# Side-chain swaps in a nanobody against an L7Ae-family protein

The target was the ribosomal protein L7Ae/L30e/S12e/Gadd45 domain-containing protein from a Clostridiales bacterium.

Target sequence: MNDQKVKGMIGLAVRARQAAAGSDACRILIRSGECGVLLIDSGTADNTRKKAEEMCERTGTPRRILPEGLIEAATGKSNMILGIRKGSFAEQILKESMNEE

Starting nanobody, numbered sequentially: EVQLVESGGGLVQPGGSLRLSCAASGSISGIYFMAWYRQAPGKGRELVAGIFSSGATYYADSVKGRFTISRDNAKNTLYLQMNSLRPEDTAVYYCAFYSFGSKDGGDYEYWGQGTLVTVSS

Structure prediction before any mutation:
């Protein structure tokens, strides 16, 4: 994964109003079926991460665990969880944020 | 320093068409996204259309079906074909290129000076 490229794409998604920040906004986006990927900071507390992962699994929403601080650097906000709306931004972020193996 | 230069703006009647062009003054490596923004009087700058290095595109809802973003095969020139223009499309249009430095991994933004599009009878 190219961290700086992923950070750049997240920032672009935010500017294009394609992002929902924080647990409540992400839950709404996922439940509506409009979440193309859920991004989770690797430093997120276990309980919060597990709840997010369960919601993604239940709804078939793709998820990515990102390096600590990358979401904050991209958004300028302290949110640990960011949902990206279905579309080209989510698809490109999924492609560039692959944690293989 | 590399600069982006927009062209193709002007005065056009409602329903008309314009084609905007954007060229870099030099070589930019690592471009991953190229975009057109616009800023109408009294409003913030908004993303109108973008194209990723993969070829995937984004369009704001207000321009879908009317505007087409494209680039040449060398990927150093960006275009915006604007059809069925409306008075609300009146704005200064800016191009922006986003790249990573291959050596330092830095995230770079390049912006043009803007080109005015006026849609008026």
């Amino acid at each position: 994964m190219n961290d700086q490229k992923v950070k750049g794409m997240i920032g672009l998604a935010v500017r294009a109003r394609q992002a929902a920040a924080g647990s409540d906004a992400c839950r709404i986006l996922i439940r509506s079926g409009e979440c193309g990927v859920l991004l989770i900071d690797s430093g997120t507390a276990d309980n919060t991460r597990k709840k997010a992962e369960e919601m993604c699994e239940r709804t078939g929403t793709p998820r990515r665990i990102l390096p600590e601080g990358l979401i904050e650097a991209a958004t300028g906000k302290s949110n640990m969880i960011l949902g990206i709306r279905k579309g080209s931004f989510a698809e490109q972020i999924l492609k560039e944020s692959m944690n293989e193996e | 320093e590399v600069q982006l230069v927009e062209s193709g703006g002007g005065l056009v009647q409602p329903g008309g068409s314009l084609r905007l062009s954007c060229a870099a003054s030099g070589s930019i490596s690592g471009i991953y996204f190229m975009a057109w923004y616009r800023q109408a009087p009294g409003k913030g700058r908004e993303l109108v259309a973008g194209i990723f290095s993969s070829g995937a595109t984004y369009y704001a809802d207000s321009v879908k079906g009317r505007f087409t973003i494209s680039r040449d095969n060398a990927k150093n020139t960006l275009y915006l074909q604007m059809n069925s223009l409306r008075p609300e499309d009146t704005a200064v249009y800016y191009c922006a290129f986003y790249s990573f430095g291959s050596k330092d991994g830095g995230d770079y933004e390049y912006w043009g000076q803007g080109t005015l599009v006026t849609v008026s009878s």

All structures and binding effects were computed, and none was tested experimentally.

## Trial 1: Y32F and F100R

The binder's Y32, in CDR1, lay against target K5 and M9, while F100, in CDR3, touched target Q4. Swapping both was predicted to strongly destabilize the starting complex. No reliable binding pose emerged. Arginine's positive charge may have been unwelcome near target K5, though neither swap was tested alone.

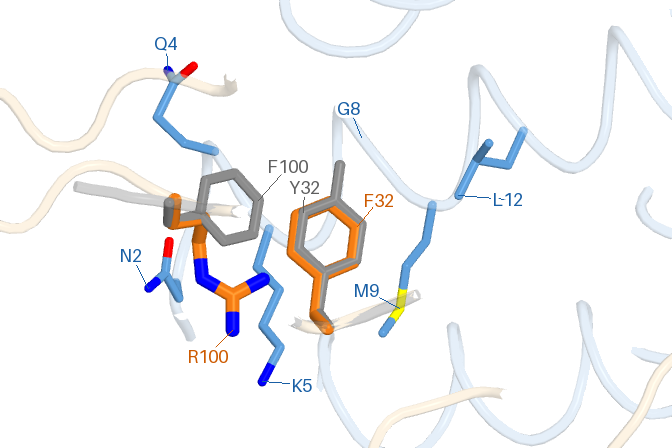
F100R and Y32F overlaid on the earlier pose, with old side chains gray, new ones orange, and target residues including Q4, K5 and M9 blue. Each close-up shows one of several predicted models, with close polar atoms joined by dashes; some don't hold up in repeat predictions, and the text doesn't count them.

## Trial 2: Y58F and D104G

In CDR2, Y58 rested on target A16, Q18 and F89; CDR3's D104 had no consistent partner. The swaps were predicted to stabilize the complex, and this design became the running best. F58 kept all three partners, suggesting the hydroxyl was dispensable, while G104 grazed target Q4.

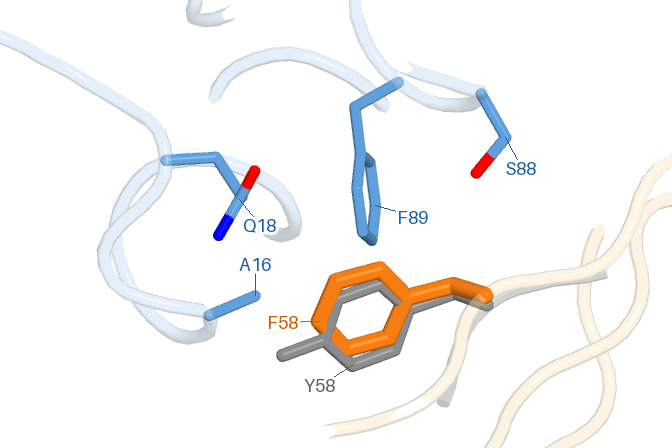
Y58F beside target A16, Q18, S88 and F89.

## Trial 3: Y32F and D107N

In the running best, Y32 met target G8 and L12, and CDR3's D107 brushed target Q4 and G8. This pair was predicted to stabilize the complex and was carried forward. F32 spread across target K5, G8, M9 and L12, and N107 hydrogen-bonded to the backbone of Q4, although binder F100 lost its Q4 contact. Phenylalanine probably suited this largely nonpolar helix face, and asparagine can donate a hydrogen bond where aspartate cannot.

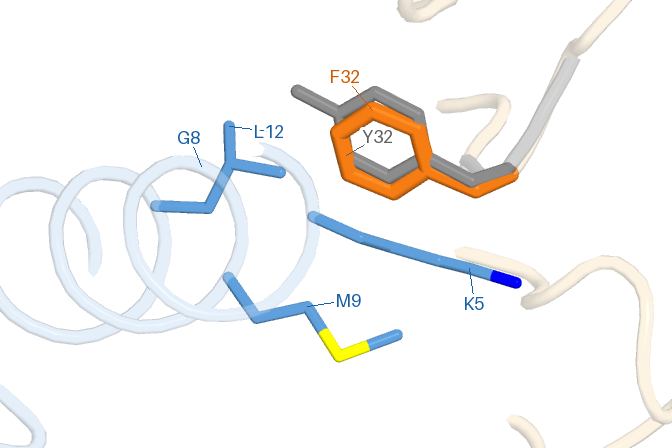
Y32F with target K5, G8, M9 and L12.

## Trial 4: F58E and F100W

F58 contacted target Q18 and F89, and F100 now lay against target N2 and K5. Their replacement was predicted to destabilize the complex severely, leaving no dependable pose. A charge beside F89 may have been costly, or tryptophan too bulky.

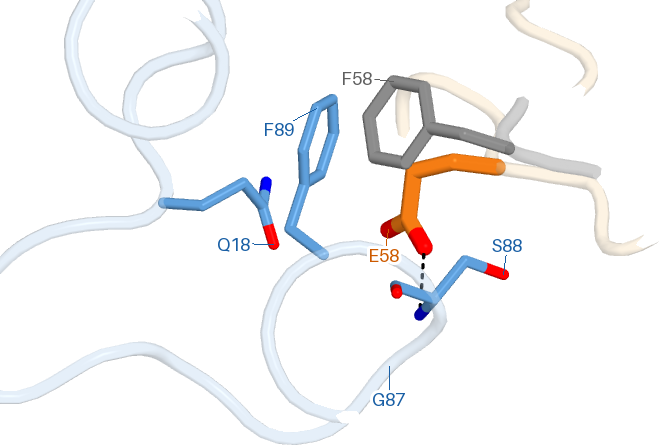
F58E near target Q18, S88 and F89.

## Trial 5: A56H and Y98V

CDR2's A56 skimmed target S88 and Q92, while CDR3's Y98 leaned on target L12. The swaps were predicted to destabilize the complex. H56 gained a hydrogen bond to Q92, but V98 hardly reached L12, and binder F32 and F52 lost target G8 and M9, respectively. The lost packing apparently outweighed the new bond.

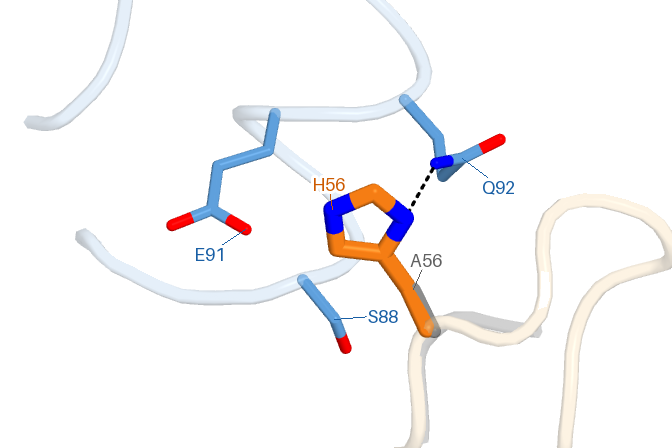
A56H with target S88, E91 and Q92.

## Trial 6: F33P and G105I

F33, in CDR1, bridged target L12 and F89; G105, in CDR3, grazed target Q4. Strong destabilization was predicted, and the binder could not be placed reliably. Proline removes both the aromatic ring and a backbone NH, so it plausibly disrupted packing and loop shape, though isoleucine may have contributed.

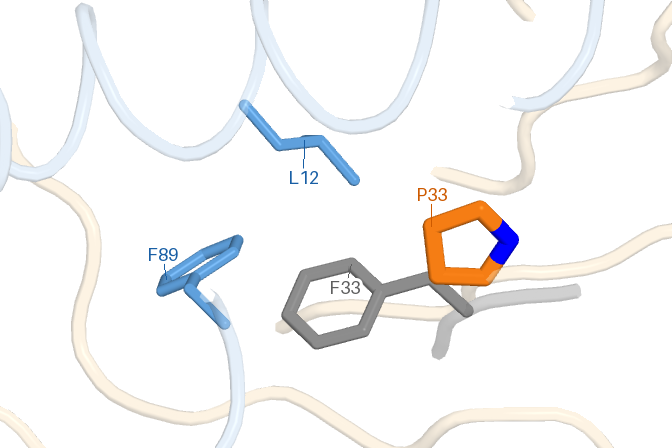
F33P beside target L12 and F89.

## Trial 7: F52T and Y98A

CDR2's F52 nestled among target M9, S88, F89 and Q92, and Y98 touched target L12. Shrinking both was predicted to greatly destabilize the complex. No convincing pose remained, probably because too much hydrophobic surface had gone.

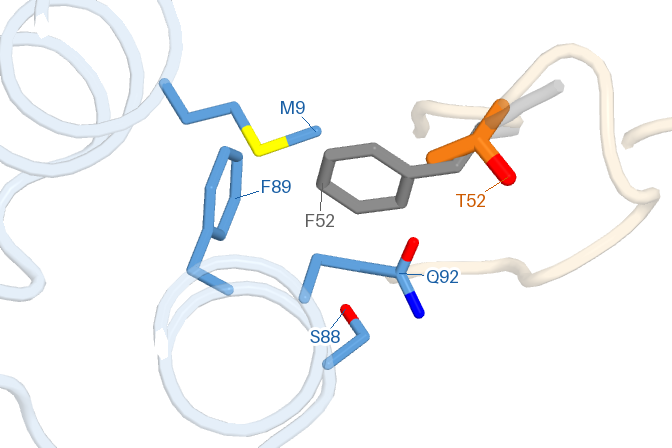
F52T overlaid on the earlier pose, with target M9, S88, F89 and Q92.

## Trial 8: F33A and G106E

F33 sat on target L12 and F89, while CDR3's G106 brushed target Q4. These swaps were predicted to destabilize the complex. A33 only grazed L12, and E106 found no lasting partner. Binder F58 gained target A16, but F32 lost L12 and framework residue L47 lost F89, suggesting that the F33 ring also supported its neighbors.

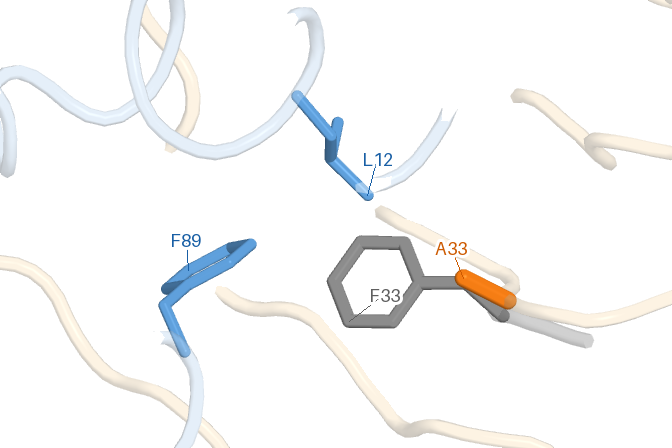
F33A with target L12 and F89.

## Trial 9: F100S and G105Y

F100 rested against target N2 and K5, and G105 lightly touched target Q4. Predicted stability was essentially unchanged, so the running best stood. S100 grazed K5, Y105 skimmed N2 and Q4, and the backbone of binder G104 hydrogen-bonded to N2. Either the ring at 100 mattered little or the new contacts compensated.

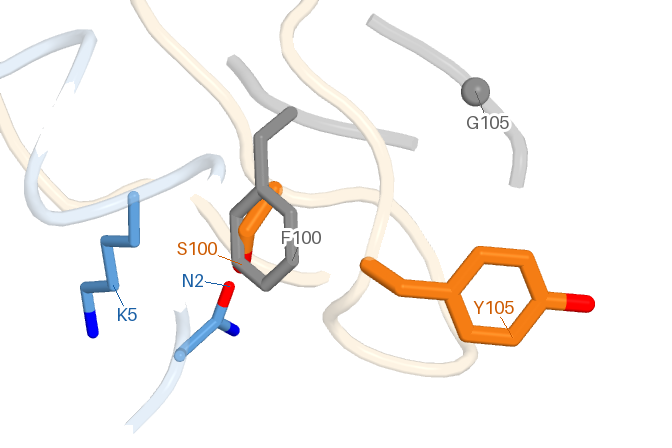
F100S and G105Y near target N2 and K5.

## Trial 10: G106A and N107V

G106 brushed target Q4, whose backbone was hydrogen-bonded to binder N107. The pair was predicted to destabilize the complex sharply. A106 still grazed Q4, but V107 lost the bond and merely skimmed target G8, while binder F32 lost target K5, G8 and M9. The bond may have helped hold that helix against CDR1.

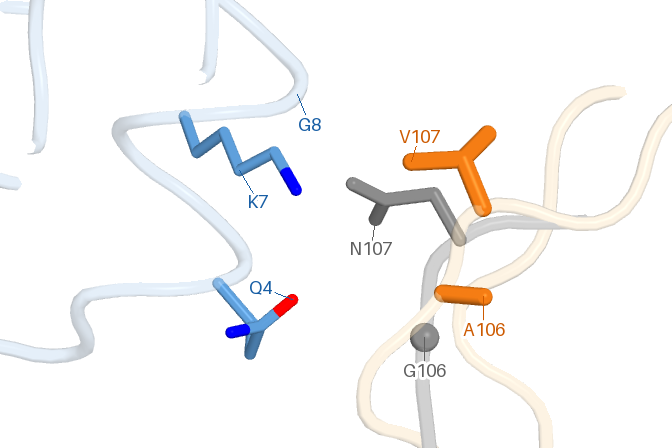
N107V and G106A with target Q4, K7 and G8.

## Trial 11: S54N and F58Y

CDR2's S54 hydrogen-bonded to target Q92, and F58 met target Q18 and F89. The swaps were predicted to destabilize the complex. Both new residues kept those interactions, so the contacts did not explain the loss, though it agreed with trial 2 in suggesting a preference for phenylalanine at 58.

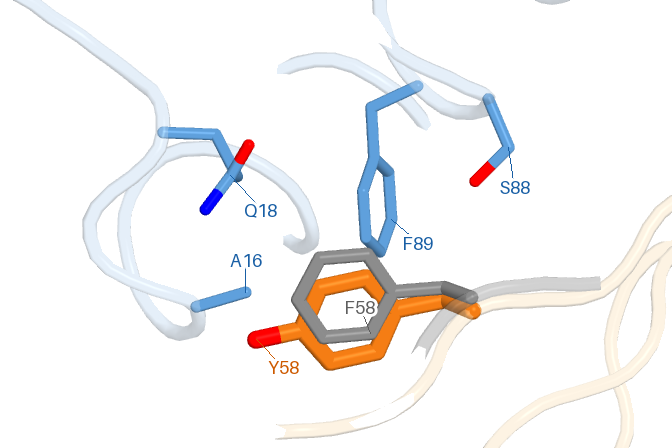
F58Y beside target A16, Q18, S88 and F89.

## Trial 12: F33P and F58Y

F33 touched target L12 and F89, and F58 touched target Q18 and F89. Together the swaps were predicted to strongly destabilize the complex, and no trustworthy pose resulted. Proline was the likelier cause, since tyrosine at 58 had previously allowed a defined interface.

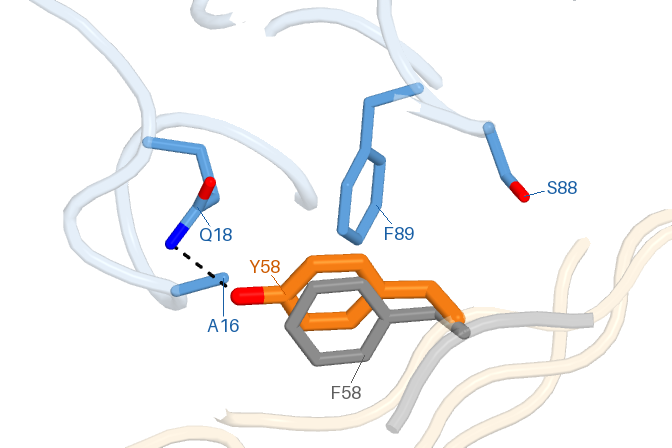
F58Y with target A16, Q18, S88 and F89.

## Trial 13: F32H and F33M

F32 covered target K5, G8, M9 and L12, beside F33 on target L12 and F89. Exchanging both was predicted to destabilize the complex. M33 retained its partners, but H32 kept only K5, and binder F100 picked up G8, M9 and L12. The more polar histidine probably suited this patch less well.

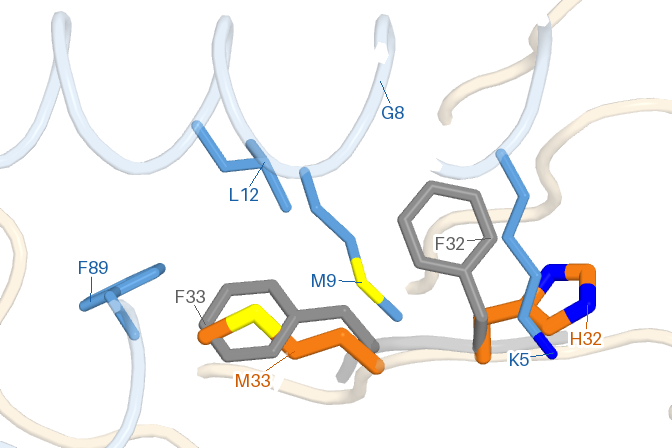
F32H and F33M among target K5, G8, M9, L12 and F89.

## Trial 14: F33R and F58Q

F33 and F58 shared target F89 and also touched target L12 and Q18, respectively. The swaps were predicted to destabilize the complex heavily. The model gave no reliable arrangement, plausibly because burying charged or polar groups against L12 and F89 strips away their water without supplying new partners.

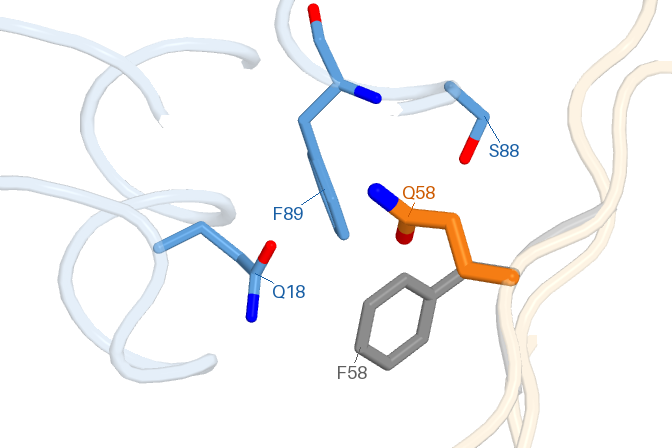
F58Q overlaid on the earlier pose, with target Q18, S88 and F89.

## Trial 15: Y98F and G105L

Y98 lay on target L12, and G105 skimmed target Q4. This variant was predicted to stabilize the complex and became the running best. F98 and L105 kept those contacts, while binder A56 settled against target Q92 and F100 regained Q4. The gain may have come from slightly closer seating, with neither swap's share isolated.

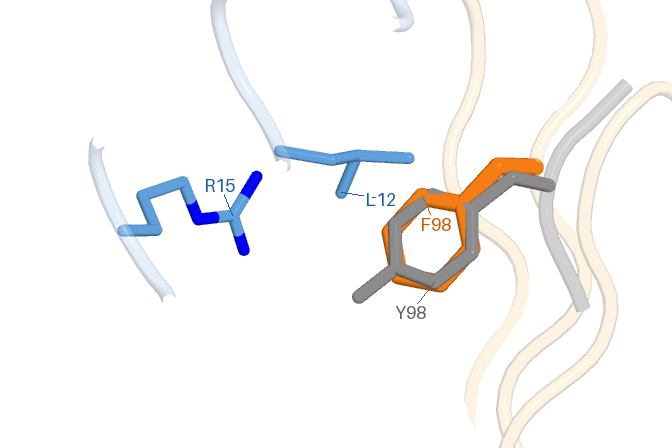
Y98F beside target L12 and R15.

## Trial 16: S54G and L105F

S54 hydrogen-bonded to target Q92, while L105 grazed target Q4. The swaps were predicted to destabilize the complex. F105 still only brushed Q4, but G54 made no consistent contact and binder A56 lost Q92. Removing the serine hydroxyl probably loosened this edge of the interface.

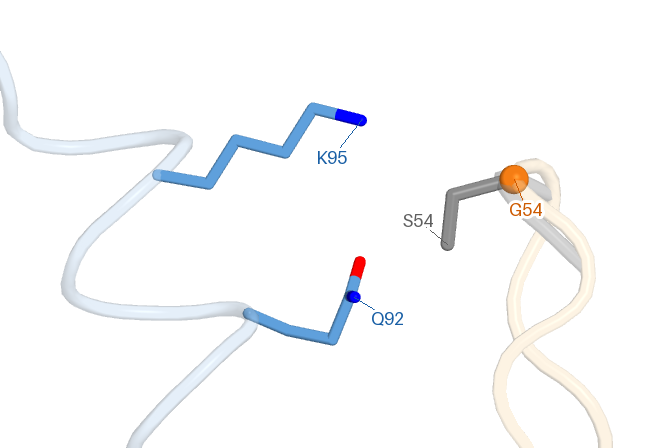
S54G with target Q92 and K95.

## Trial 17: S53P and L105F

CDR2's S53 lightly touched target K5, as L105 did target Q4. Changing them was predicted to greatly destabilize the complex. P53 had no lasting partner, F105 grazed Q4, and binder A56 again lost target Q92. Because L105F had accompanied a smaller loss in trial 16, distortion of CDR2 by proline seemed likely.

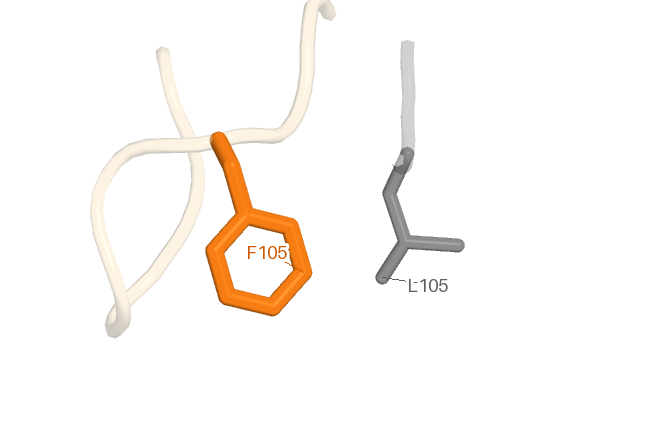
L105F, with the earlier binder overlaid on the new pose.

## Trial 18: F32Y and F98D

F32 spanned target K5, G8, M9 and L12, and binder F98 also met L12. The pair was predicted to destabilize the complex severely. Y32 kept only K5 and M9, and D98 scarcely reached L12. Binder L47 gained target A16, but F100 lost target N2 and N107 lost its hydrogen bond. A carboxylate beside leucine was probably unfavorable, and the hydroxyl at 32 may have added to the cost.

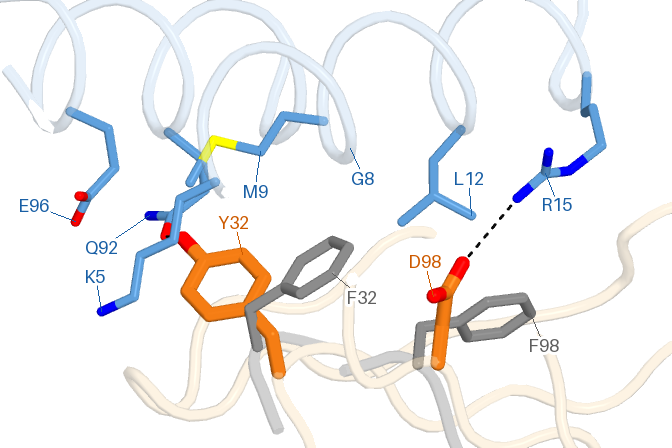
F32Y and F98D with target residues including K5, G8, M9, L12 and R15.

## The resulting design

The overall best came from trial 15 and carried Y32F, Y58F, Y98F, D104G, G105L and D107N. Together, these swaps were predicted to stabilize the complex greatly relative to the start, with a confidently modeled interface.

Final sequence: EVQLVESGGGLVQPGGSLRLSCAASGSISGIFFMAWYRQAPGKGRELVAGIFSSGATFYADSVKGRFTISRDNAKNTLYLQMNSLRPEDTAVYYCAFFSFGSKGLGNYEYWGQGTLVTVSS

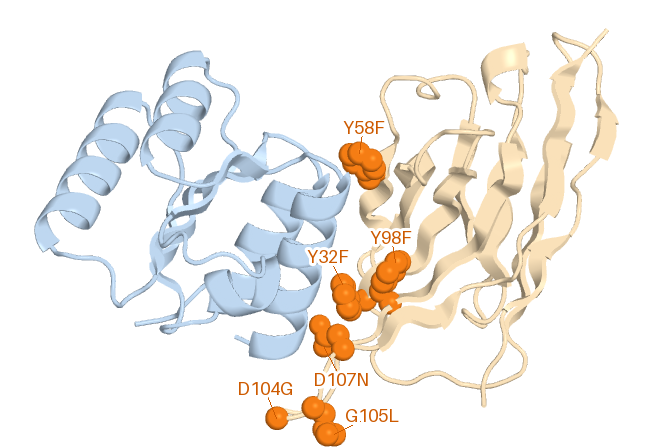
The whole complex, with the target pale blue, the binder pale orange and side chains differing from the start as orange spheres.

## What this target wants from a binder

The predictions favored an aromatic, nonpolar core over target M9, L12 and F89, built from phenylalanines at binder positions 32, 33, 52, 58 and 98. Every improvement included a tyrosine-to-phenylalanine swap, though always alongside another change.

Around that core, they favored small, neutral hydrogen-bonding side chains: S54 for target Q92 and N107 for the backbone of target Q4. Binder T57's backbone bond to target S88, E109's salt bridge with target R15 and L47's contact with target F89 appeared in both the starting and final models, but those positions were never varied. Positions 100 and 105 seemed to allow some variety.

The predictions argued against shrinking the core rings, replacing them with polar or charged groups, removing the flanking hydrogen bonds, or placing proline at binder position 33 or 53.